User: The target is the Enterobacteriaceae toxin CcdB: MQFHIYRNGSKNKNYPYLVDVQSNLVDLLTTRVVIPLVHASYVQAKLAERICPIIEIEGESFILMTHEMASVDAAILREEVGSALPWRAEIKGAIDFLFDGF

The starting design is an antibody Fv: VH: QVQLQQSGPRLVRPSQTLSLTCAISGDSITSRLISWSWIRQSPSRGLEWLGRTYYNLFWKNDYAVSVKSRITVNPDTSRNQFTLQLNSVTPEDTALYYCARGEHEIFGIITYFDYWGQGTLVTVSS VL: QSALTQPASVSGSPGQSITISCTGTSSDIGFYDFVSWYQQHPDKAPKVLLYEVSKRASGVSSRFSGSKSGNTASLTISGLQAEDQADYHCSSSVFLIGLVFGGGTKLTVL

Structure prediction before any mutation:
Amino acid sequence: MQFHIYRNGSKNKNYPYLVDVQSNLVDLLTTRVVIPLVHASYVQAKLAERICPIIEIEGESFILMTHEMASVDAAILREEVGSALPWRAEIKGAIDFLFDGF
Amino acid sequence: QVQLQQSGPRLVRPSQTLSLTCAISGDSITSRLISWSWIRQSPSRGLEWLGRTYYNLFWKNDYAVSVKSRITVNPDTSRNQFTLQLNSVTPEDTALYYCARGEHEIFGIITYFDYWGQGTLVTVSS
Amino acid sequence: QSALTQPASVSGSPGQSITISCTGTSSDIGFYDFVSWYQQHPDKAPKVLLYEVSKRASGVSSRFSGSKSGNTASLTISGLQAEDQADYHCSSSVFLIGLVFGGGTKLTVL
């Protein structure tokens, strides 16, 4: 589901969560387009804030790694842990900036 | 049986553009989880990753900060090859240039380089 | 900076074990498990030995092993042989930057 947050089922331990950003009207049988989240405590360098907005999950801050957007097997989207809907504008803005520079 | 074959000029004048080509055989430039990189080697800096192109959803490029303002890496799917263009070169760009095939994980983080081209020594001198 | 720190040279006798260190930061070796090691003989391209810290590339002898602790990765070559004399490079992916190599280590087999 678009803007739902899922536990990452892949082997990359540094990205505990994934945000589904694919429209619910575009439902491919086997894949979803996702953006990984990394815990903000792991980030020591200043990021481009328009590309990498911060999302909160249960009081902890995560960075949306928009430039690492990928099409993944839907099976790696495990348990839903929350919603990114409160950050929809920031997420769409980051995606738009990645593609268009605006 | 993957092979990477490099071509391009070996002498470039300062301020000009360095251009190299890497032809791929035994694999496709659009292979899943594969990155196509340029790496150079010099006595003073050792091995230095310059940048890559790869396909996932769309063509993506990543460039090292040190050259980001001057570098372009372009895929050519019809010829199964990729190119390096490095603008505004100086003598400090003199190096042995390699193209390399690398694996990456599903979010594009490079894991290693399994096949390398033969190397092209490029001299930047007037 | 961003370069991984390796000793410039190491040496050993045939049959001995040697270890080459590769020290980075919490943004590279300390962040990812994507450390790789390359062997380079004179006038040859690098050849991958290990990837993902400790996995051996196809056809690589079990004499080559790898590990990491914190921000330091290690390559161990056991049962040292004359043909192991070469340059050894480590590399790691770097959070947000791409990938960096170490400065290289020349191994001499005495």

How does it sit on the toxin?

Expert: Structures and outcomes here are all computed, with a modelled interface rather than an experiment deciding each result. H: and L: mark the binder's heavy and light chains, target residues have no prefix, and numbering is sequential along each chain.

In CDR-H3, H:Phe107 lies among Tyr15, Leu18, Val34, Pro36, Ala70 and Val72, while H:Glu105 hydrogen-bonds to Asn12. CDR-H2 runs beside Met69 to Ser71 and reaches Phe99. The light chain meets the Lys11 to Tyr15 loop and a hydrophobic patch around Val38 and Met65. Each mutant is built on, and compared with, the incumbent, meaning the best design so far.

User: What does L:Phe95Tyr do?

Expert: L:Phe95, in CDR-L3, rests against Val38, Val43 and Met65. Computed binding goes down sharply, and the mutant has no reliable placement on the target. The added hydroxyl may be hard to accommodate among these nonpolar side chains.

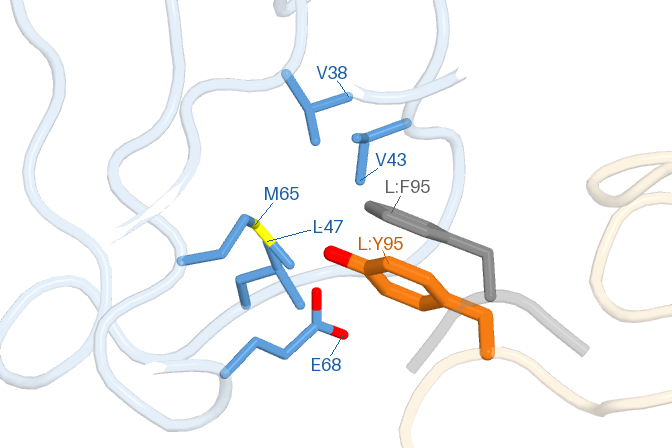
L:Phe95Tyr is shown with the old side chain gray, the new one orange and target residues, including Val38, Val43 and Met65, blue. In every panel, a dashed line is a polar contact in that particular model; the text follows the consensus of the predictions, so the two can differ.

User: And H:Lys60Arg with L:Phe95Trp?

Expert: H:Lys60, in CDR-H2, hydrogen-bonds to the Met69 backbone, and L:Phe95 covers the patch just described. The modelled interface deteriorates severely, leaving the pose uncertain. Both replacements are larger, but their effects cannot be separated here.

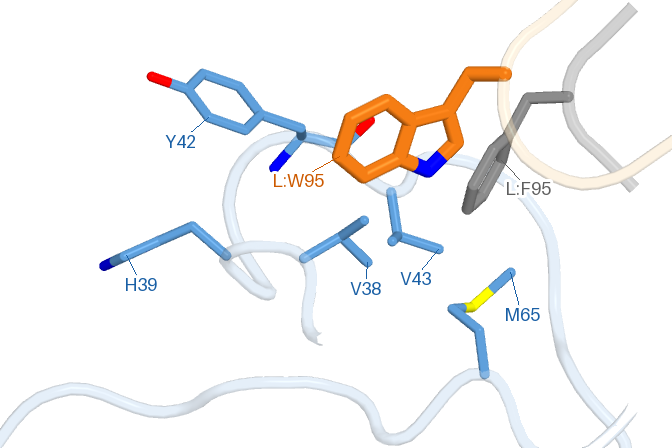
L:Phe95Trp is shown near Val38, Tyr42, Val43 and Met65.

User: What about H:Phe107Leu with L:Ser27Leu?

Expert: H:Phe107 fills the hydrophobic site around Leu18 and Pro36, whereas L:Ser27, in CDR-L1, has no consistent partner. Predicted binding is greatly reduced, and no dependable pose emerges. Leucine may underfill the ring's space, although the light-chain edit could also contribute.

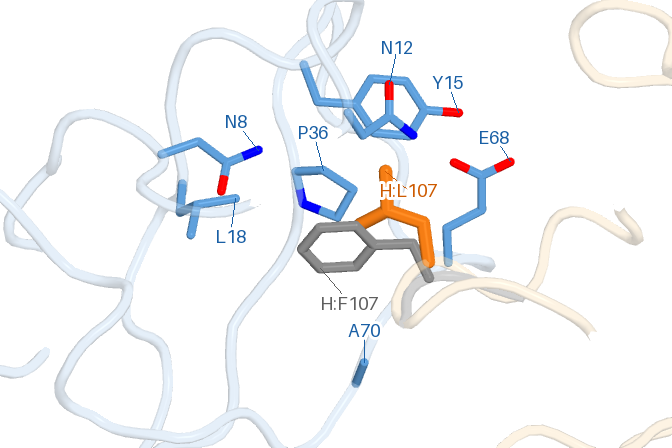
H:Phe107Leu is laid onto the earlier design's pose beside Tyr15, Leu18 and Pro36.

User: And H:Phe107Glu alone?

Expert: This puts a carboxylate where the same ring meets Leu18, Val34 and Val72. Computed binding drops steeply, with no trustworthy pose. Burying a charge means stripping away its water, and these nonpolar neighbours probably offer little in return.

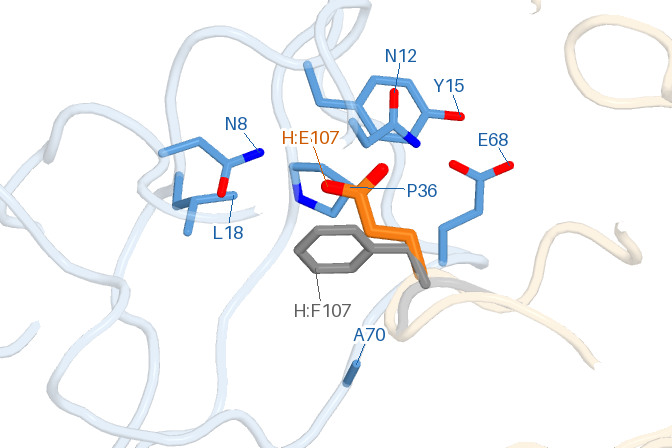
H:Phe107Glu is overlaid on the earlier design's pose near Tyr15, Leu18 and Ala70.

User: How does L:Tyr32Gly fare?

Expert: L:Tyr32, in CDR-L1, hydrogen-bonds to Tyr15. The modelled interface improves, making this mutant the incumbent.

Glycine has no stable contact itself, but CDR-H3 gains packing: H:Glu105 against Asn12, H:Ile106 against Val72 and H:Phe107 against Ile76. Meanwhile L:Phe31 loses its backbone hydrogen bond to Asn14, L:Phe95 leaves Val43 and L:Leu96 leaves Leu47. Removing the bulky ring may let the Fv settle in a way that favors the heavy chain.

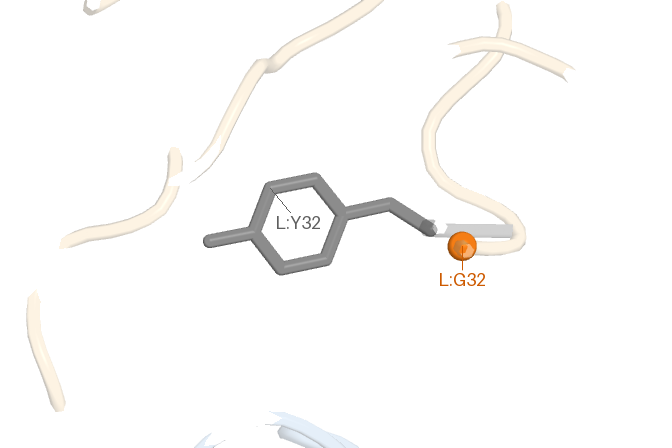
L:Tyr32Gly is shown with the old binder laid onto the new pose and no target residue close enough to draw.

User: What happens with H:Phe107Ile and L:Lys55Gln?

Expert: H:Phe107 now reaches Ile76 as well as its original partners, and L:Lys55, in CDR-L2, sits near the similarly charged Lys11. Predicted binding falls far below the incumbent's, and the pose is unresolved. Any relief of repulsion is plausibly outweighed by replacing a flat ring with a smaller, branched side chain, though neither edit is isolated.

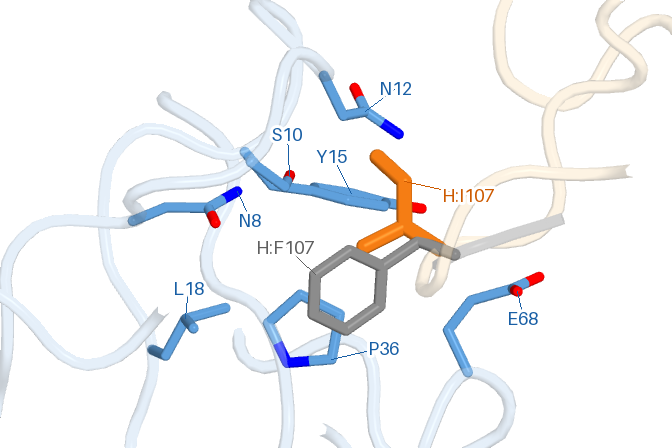
H:Phe107Ile is placed on the earlier design's pose with Tyr15, Leu18 and Pro36.

User: And L:Glu52Phe?

Expert: L:Glu52, also in CDR-L2, lies against Lys11 and forms a salt bridge with it. There is a large loss of computed binding, with no reliable complex to inspect. The likely cost is the charge pair, whose removal would leave Lys11 facing L:Lys55 without that balancing acid.

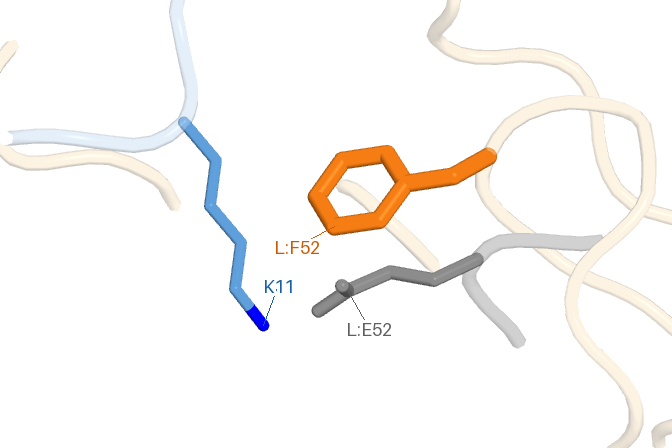
L:Glu52Phe is shown beside Lys11.

User: What does L:Leu96Trp do?

Expert: In the incumbent, this CDR-L3 leucine touches Val43. The modelled interface deteriorates greatly. Tryptophan still meets Val43, and L:Phe34 gains Asn12, but H:Asn56 loses its packing with Ala70, and H:Leu57 with Ala70 and Ser71. The larger ring may tilt CDR-H2 away from that strand.

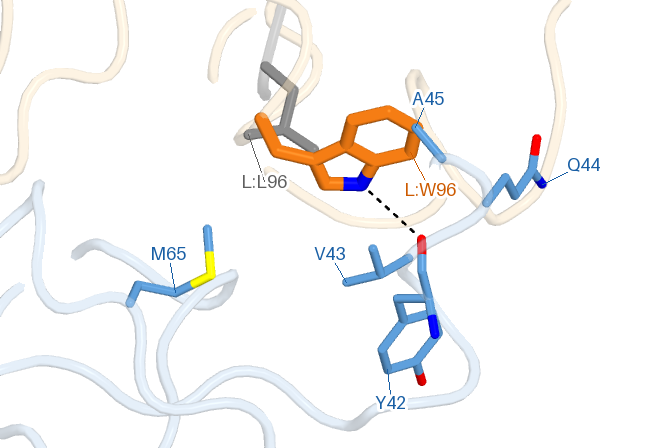
L:Leu96Trp is shown with Tyr42, Val43 and Met65.

User: How about H:Ile109Tyr?

Expert: H:Ile109, in CDR-H3, leans on Asn12. Predicted binding is essentially unchanged, so the incumbent stays. Tyrosine packs against Tyr15 and hydrogen-bonds to it, while L:Phe34 shifts from Lys11 to Asn12, L:Phe95 shifts from Asn14 to Val43, and H:Phe107 loses Ile76. The gains and losses appear to cancel.

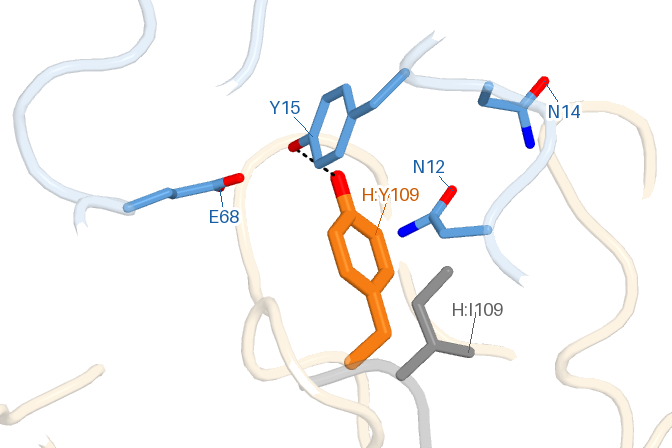
H:Ile109Tyr is shown near Asn12, Asn14 and Tyr15.

User: And H:Leu57Met?

Expert: This CDR-H2 leucine lies across Val33, Met69, Ala70 and Ser71. Computed binding holds about level, and leucine is retained. Methionine reaches the same residues, suggesting that either medium-sized hydrophobic side chain suits this surface.

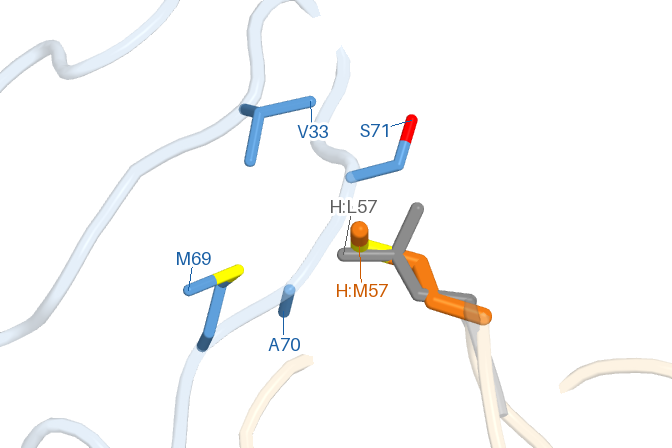
H:Leu57Met is shown against Val33, Met69, Ala70 and Ser71.

User: What about H:Tyr54Leu with L:Leu96Lys?

Expert: H:Tyr54, in CDR-H2, only grazes Glu68, and L:Leu96 contacts Val43. The modelled interface becomes far worse, and the Fv cannot be placed with confidence. Lysine may be unwelcome beside valine, or the tyrosine may support the binder's own loops; the pair leaves this open.

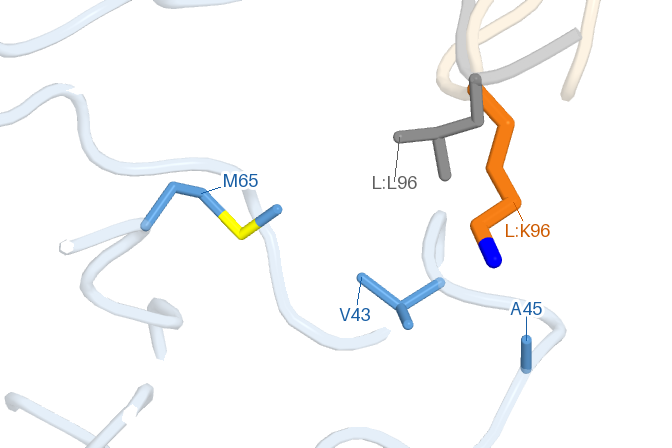
L:Leu96Lys is shown near Val43, Ala45 and Met65.

User: What does H:Ile106Pro do?

Expert: H:Ile106 touches Val72, immediately beside H:Phe107. Computed binding goes up, and this mutant becomes the incumbent. Proline keeps Val72 and adds Ser10 and Ile76. Its ring restricts the backbone, which may hold CDR-H3 in a shape that fits the site.

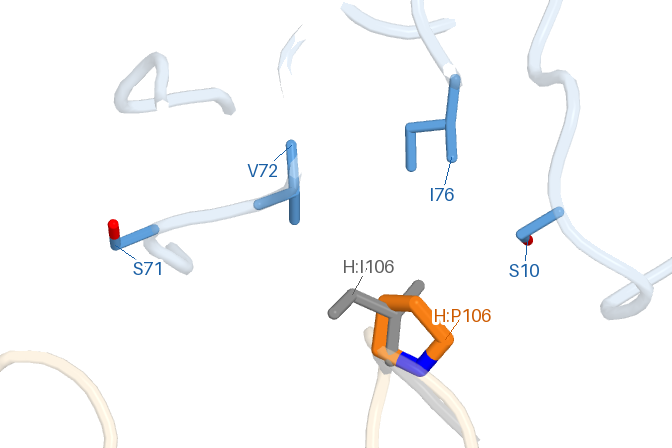
H:Ile106Pro is shown with Ser10, Val72 and Ile76.

User: And H:Ile109Ala with L:Gly32Asn?

Expert: H:Ile109 still rests on Asn12, while L:Gly32 has no regular partner. Predicted binding is improved, so both edits pass into the incumbent.

Asparagine hydrogen-bonds to Asn14 and the Lys13 backbone. Alanine just brushes Asn12, which L:Phe34 now contacts, and H:Pro106 loses Ile76. A compact amide seems well matched to this polar loop, and alanine may make room, but neither edit can take the credit alone.

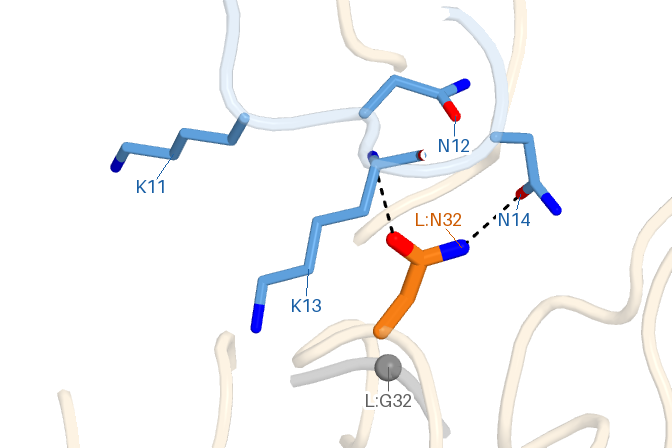
L:Gly32Asn is shown along the loop from Lys11 to Asn14.

User: What does L:Phe95Trp do by itself on this incumbent?

Expert: Here L:Phe95 meets Asn14, Tyr15 and Val38. Computed binding hardly moves, and phenylalanine stays. Tryptophan keeps those partners and adds a hydrogen bond to Tyr15; H:Pro106 regains Ile76, while L:Leu96 loses Val43. A larger ring evidently fits here, so the earlier paired loss may reflect H:Lys60Arg or the different background.

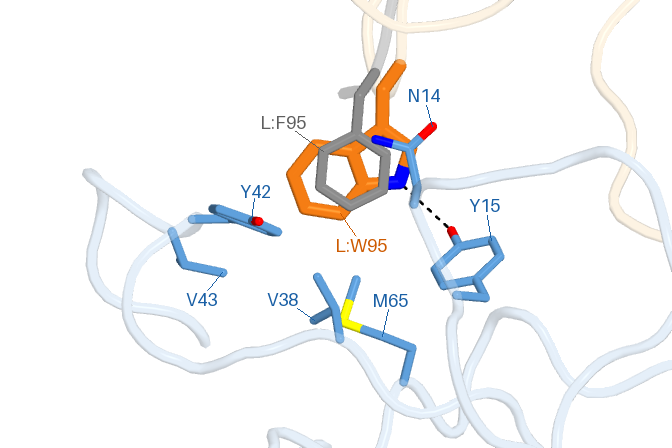
L:Phe95Trp is shown beside Asn14, Tyr15 and Val38.

User: How does H:Phe107His fare?

Expert: The phenyl ring still occupies its site, which includes Val34, Ala70, Val72 and Ile76. Predicted binding is sharply reduced, without a credible pose. Histidine is aromatic but smaller and more polar, suggesting that the site needs hydrophobic bulk as well as flatness.

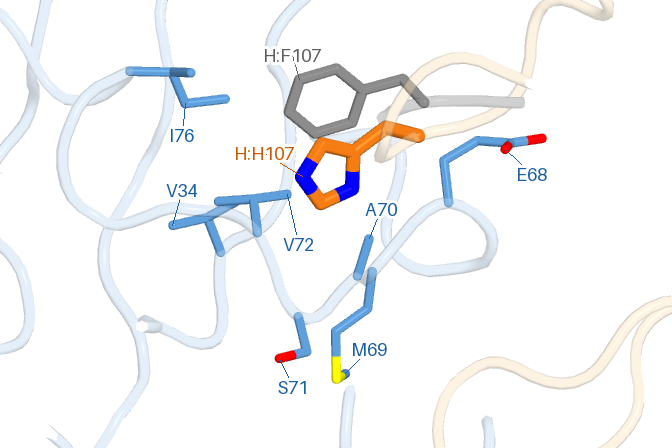
H:Phe107His is superimposed on the earlier design's pose near Val34, Ala70, Val72 and Ile76.

User: And H:Phe58Gly with L:Asn32Tyr?

Expert: H:Phe58, in CDR-H2, lies on the helical residues Leu98 and Phe99, and L:Asn32 bonds to Lys13 and Asn14. Computed binding goes down a long way.

Glycine loses the helix, and tyrosine trades those hydrogen bonds for packing against Asn12. H:Glu105 loses its bond to Asn12, L:Phe31 exchanges Lys13 packing for a backbone bond to Asn14, L:Phe95 moves from Asn14 to Val43, and H:Pro106 regains Ile76. Both edits remove direct interactions, so either could be responsible.

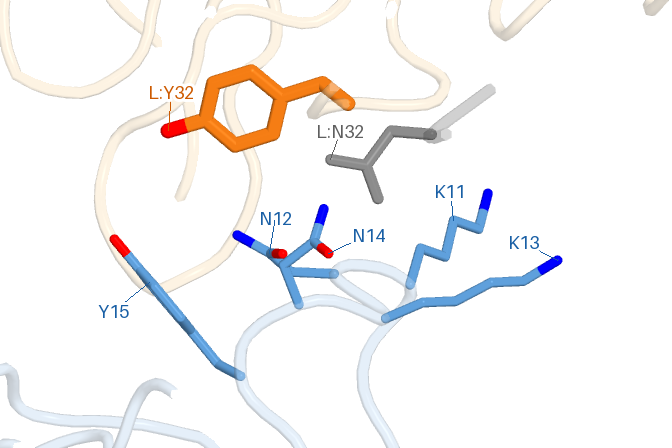
L:Asn32Tyr is shown with Asn12, Lys13 and Asn14.

User: What about H:Lys60Phe with L:Lys55Asp?

Expert: H:Lys60 donates its hydrogen bond to the Met69 backbone, and L:Lys55 remains near Lys11. The modelled interface deteriorates. Phenylalanine settles against His67 instead, and aspartate scarcely reaches Lys11. H:Asn56 also loses its bond to the Ser71 backbone, and H:Leu57 loses Val33. A loosened CDR-H2 may outweigh any benefit of the charge reversal, though the effects are entangled.

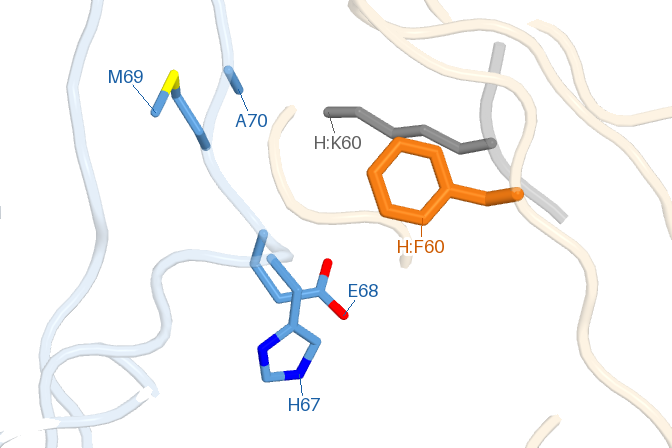
H:Lys60Phe is shown near His67, Glu68 and Met69.

User: And H:Lys60Asp alone?

Expert: This replaces the same donor to Met69 with a short acid. Predicted binding is reduced. Aspartate makes only a glancing contact with His67, H:Asn56 again loses its Ser71 bond, and H:Pro106 leaves Ser10. A carboxylate cannot donate to a backbone carbonyl, which probably explains the loss, and nearby Glu68 may repel it.

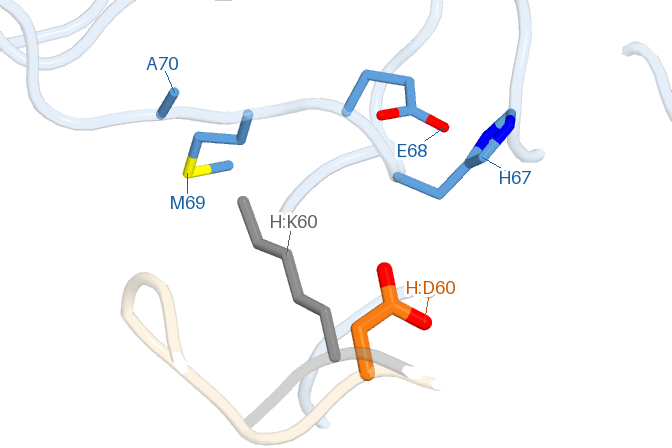
H:Lys60Asp is shown beside His67, Glu68 and Met69.

User: Which design is best overall?

Expert: It is the incumbent, with this sequence: VH: QVQLQQSGPRLVRPSQTLSLTCAISGDSITSRLISWSWIRQSPSRGLEWLGRTYYNLFWKNDYAVSVKSRITVNPDTSRNQFTLQLNSVTPEDTALYYCARGEHEPFGAITYFDYWGQGTLVTVSS VL: QSALTQPASVSGSPGQSITISCTGTSSDIGFNDFVSWYQQHPDKAPKVLLYEVSKRASGVSSRFSGSKSGNTASLTISGLQAEDQADYHCSSSVFLIGLVFGGGTKLTVL

Relative to the start, it carries H:Ile106Pro, H:Ile109Ala and L:Tyr32Asn, the last by way of glycine. Its predicted binding is greatly improved, and its interface is modelled with confidence.

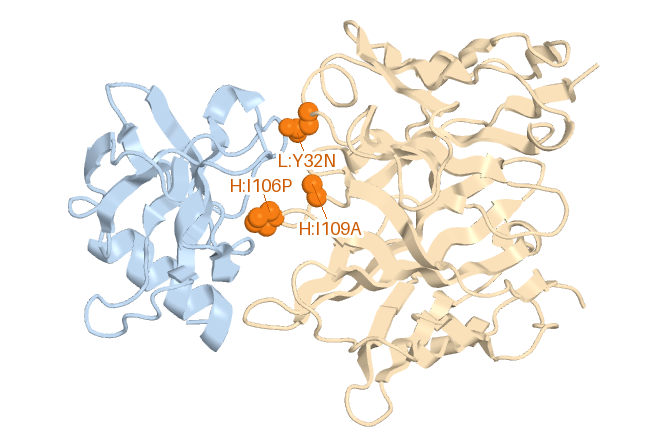
The whole final complex is shown with the target pale blue, the binder pale orange and side chains that differ from the start as orange spheres.

User: What does this target want from a binder?

Expert: The predictions favor a flat, nonpolar ring, H:Phe107, in the site around Leu18, Val34 and Val72. Glutamate and histidine fare far worse there, as do paired mutants carrying leucine or isoleucine. Next to it, they favor the constrained H:Pro106.

Along the Lys11 to Asn14 loop, they favor polar partners: L:Glu52 pairing with Lys11, L:Asp33 with Lys13, H:Glu105 bonding to Asn12, and compact L:Asn32 in combination with small H:Ala109. In CDR-H2, they favor backbone hydrogen bonds from H:Lys60 and H:Asn56, with H:Leu57 or methionine on the adjoining surface and probably H:Phe58 on the helix. In CDR-L3, L:Phe95 and L:Leu96 supply hydrophobic packing, and tryptophan matches the former in the final background.

The predictions argue against tyrosine at L:32 or L:95, tryptophan at L:96, an acid at H:60, and giving up the salt bridge to Lys11.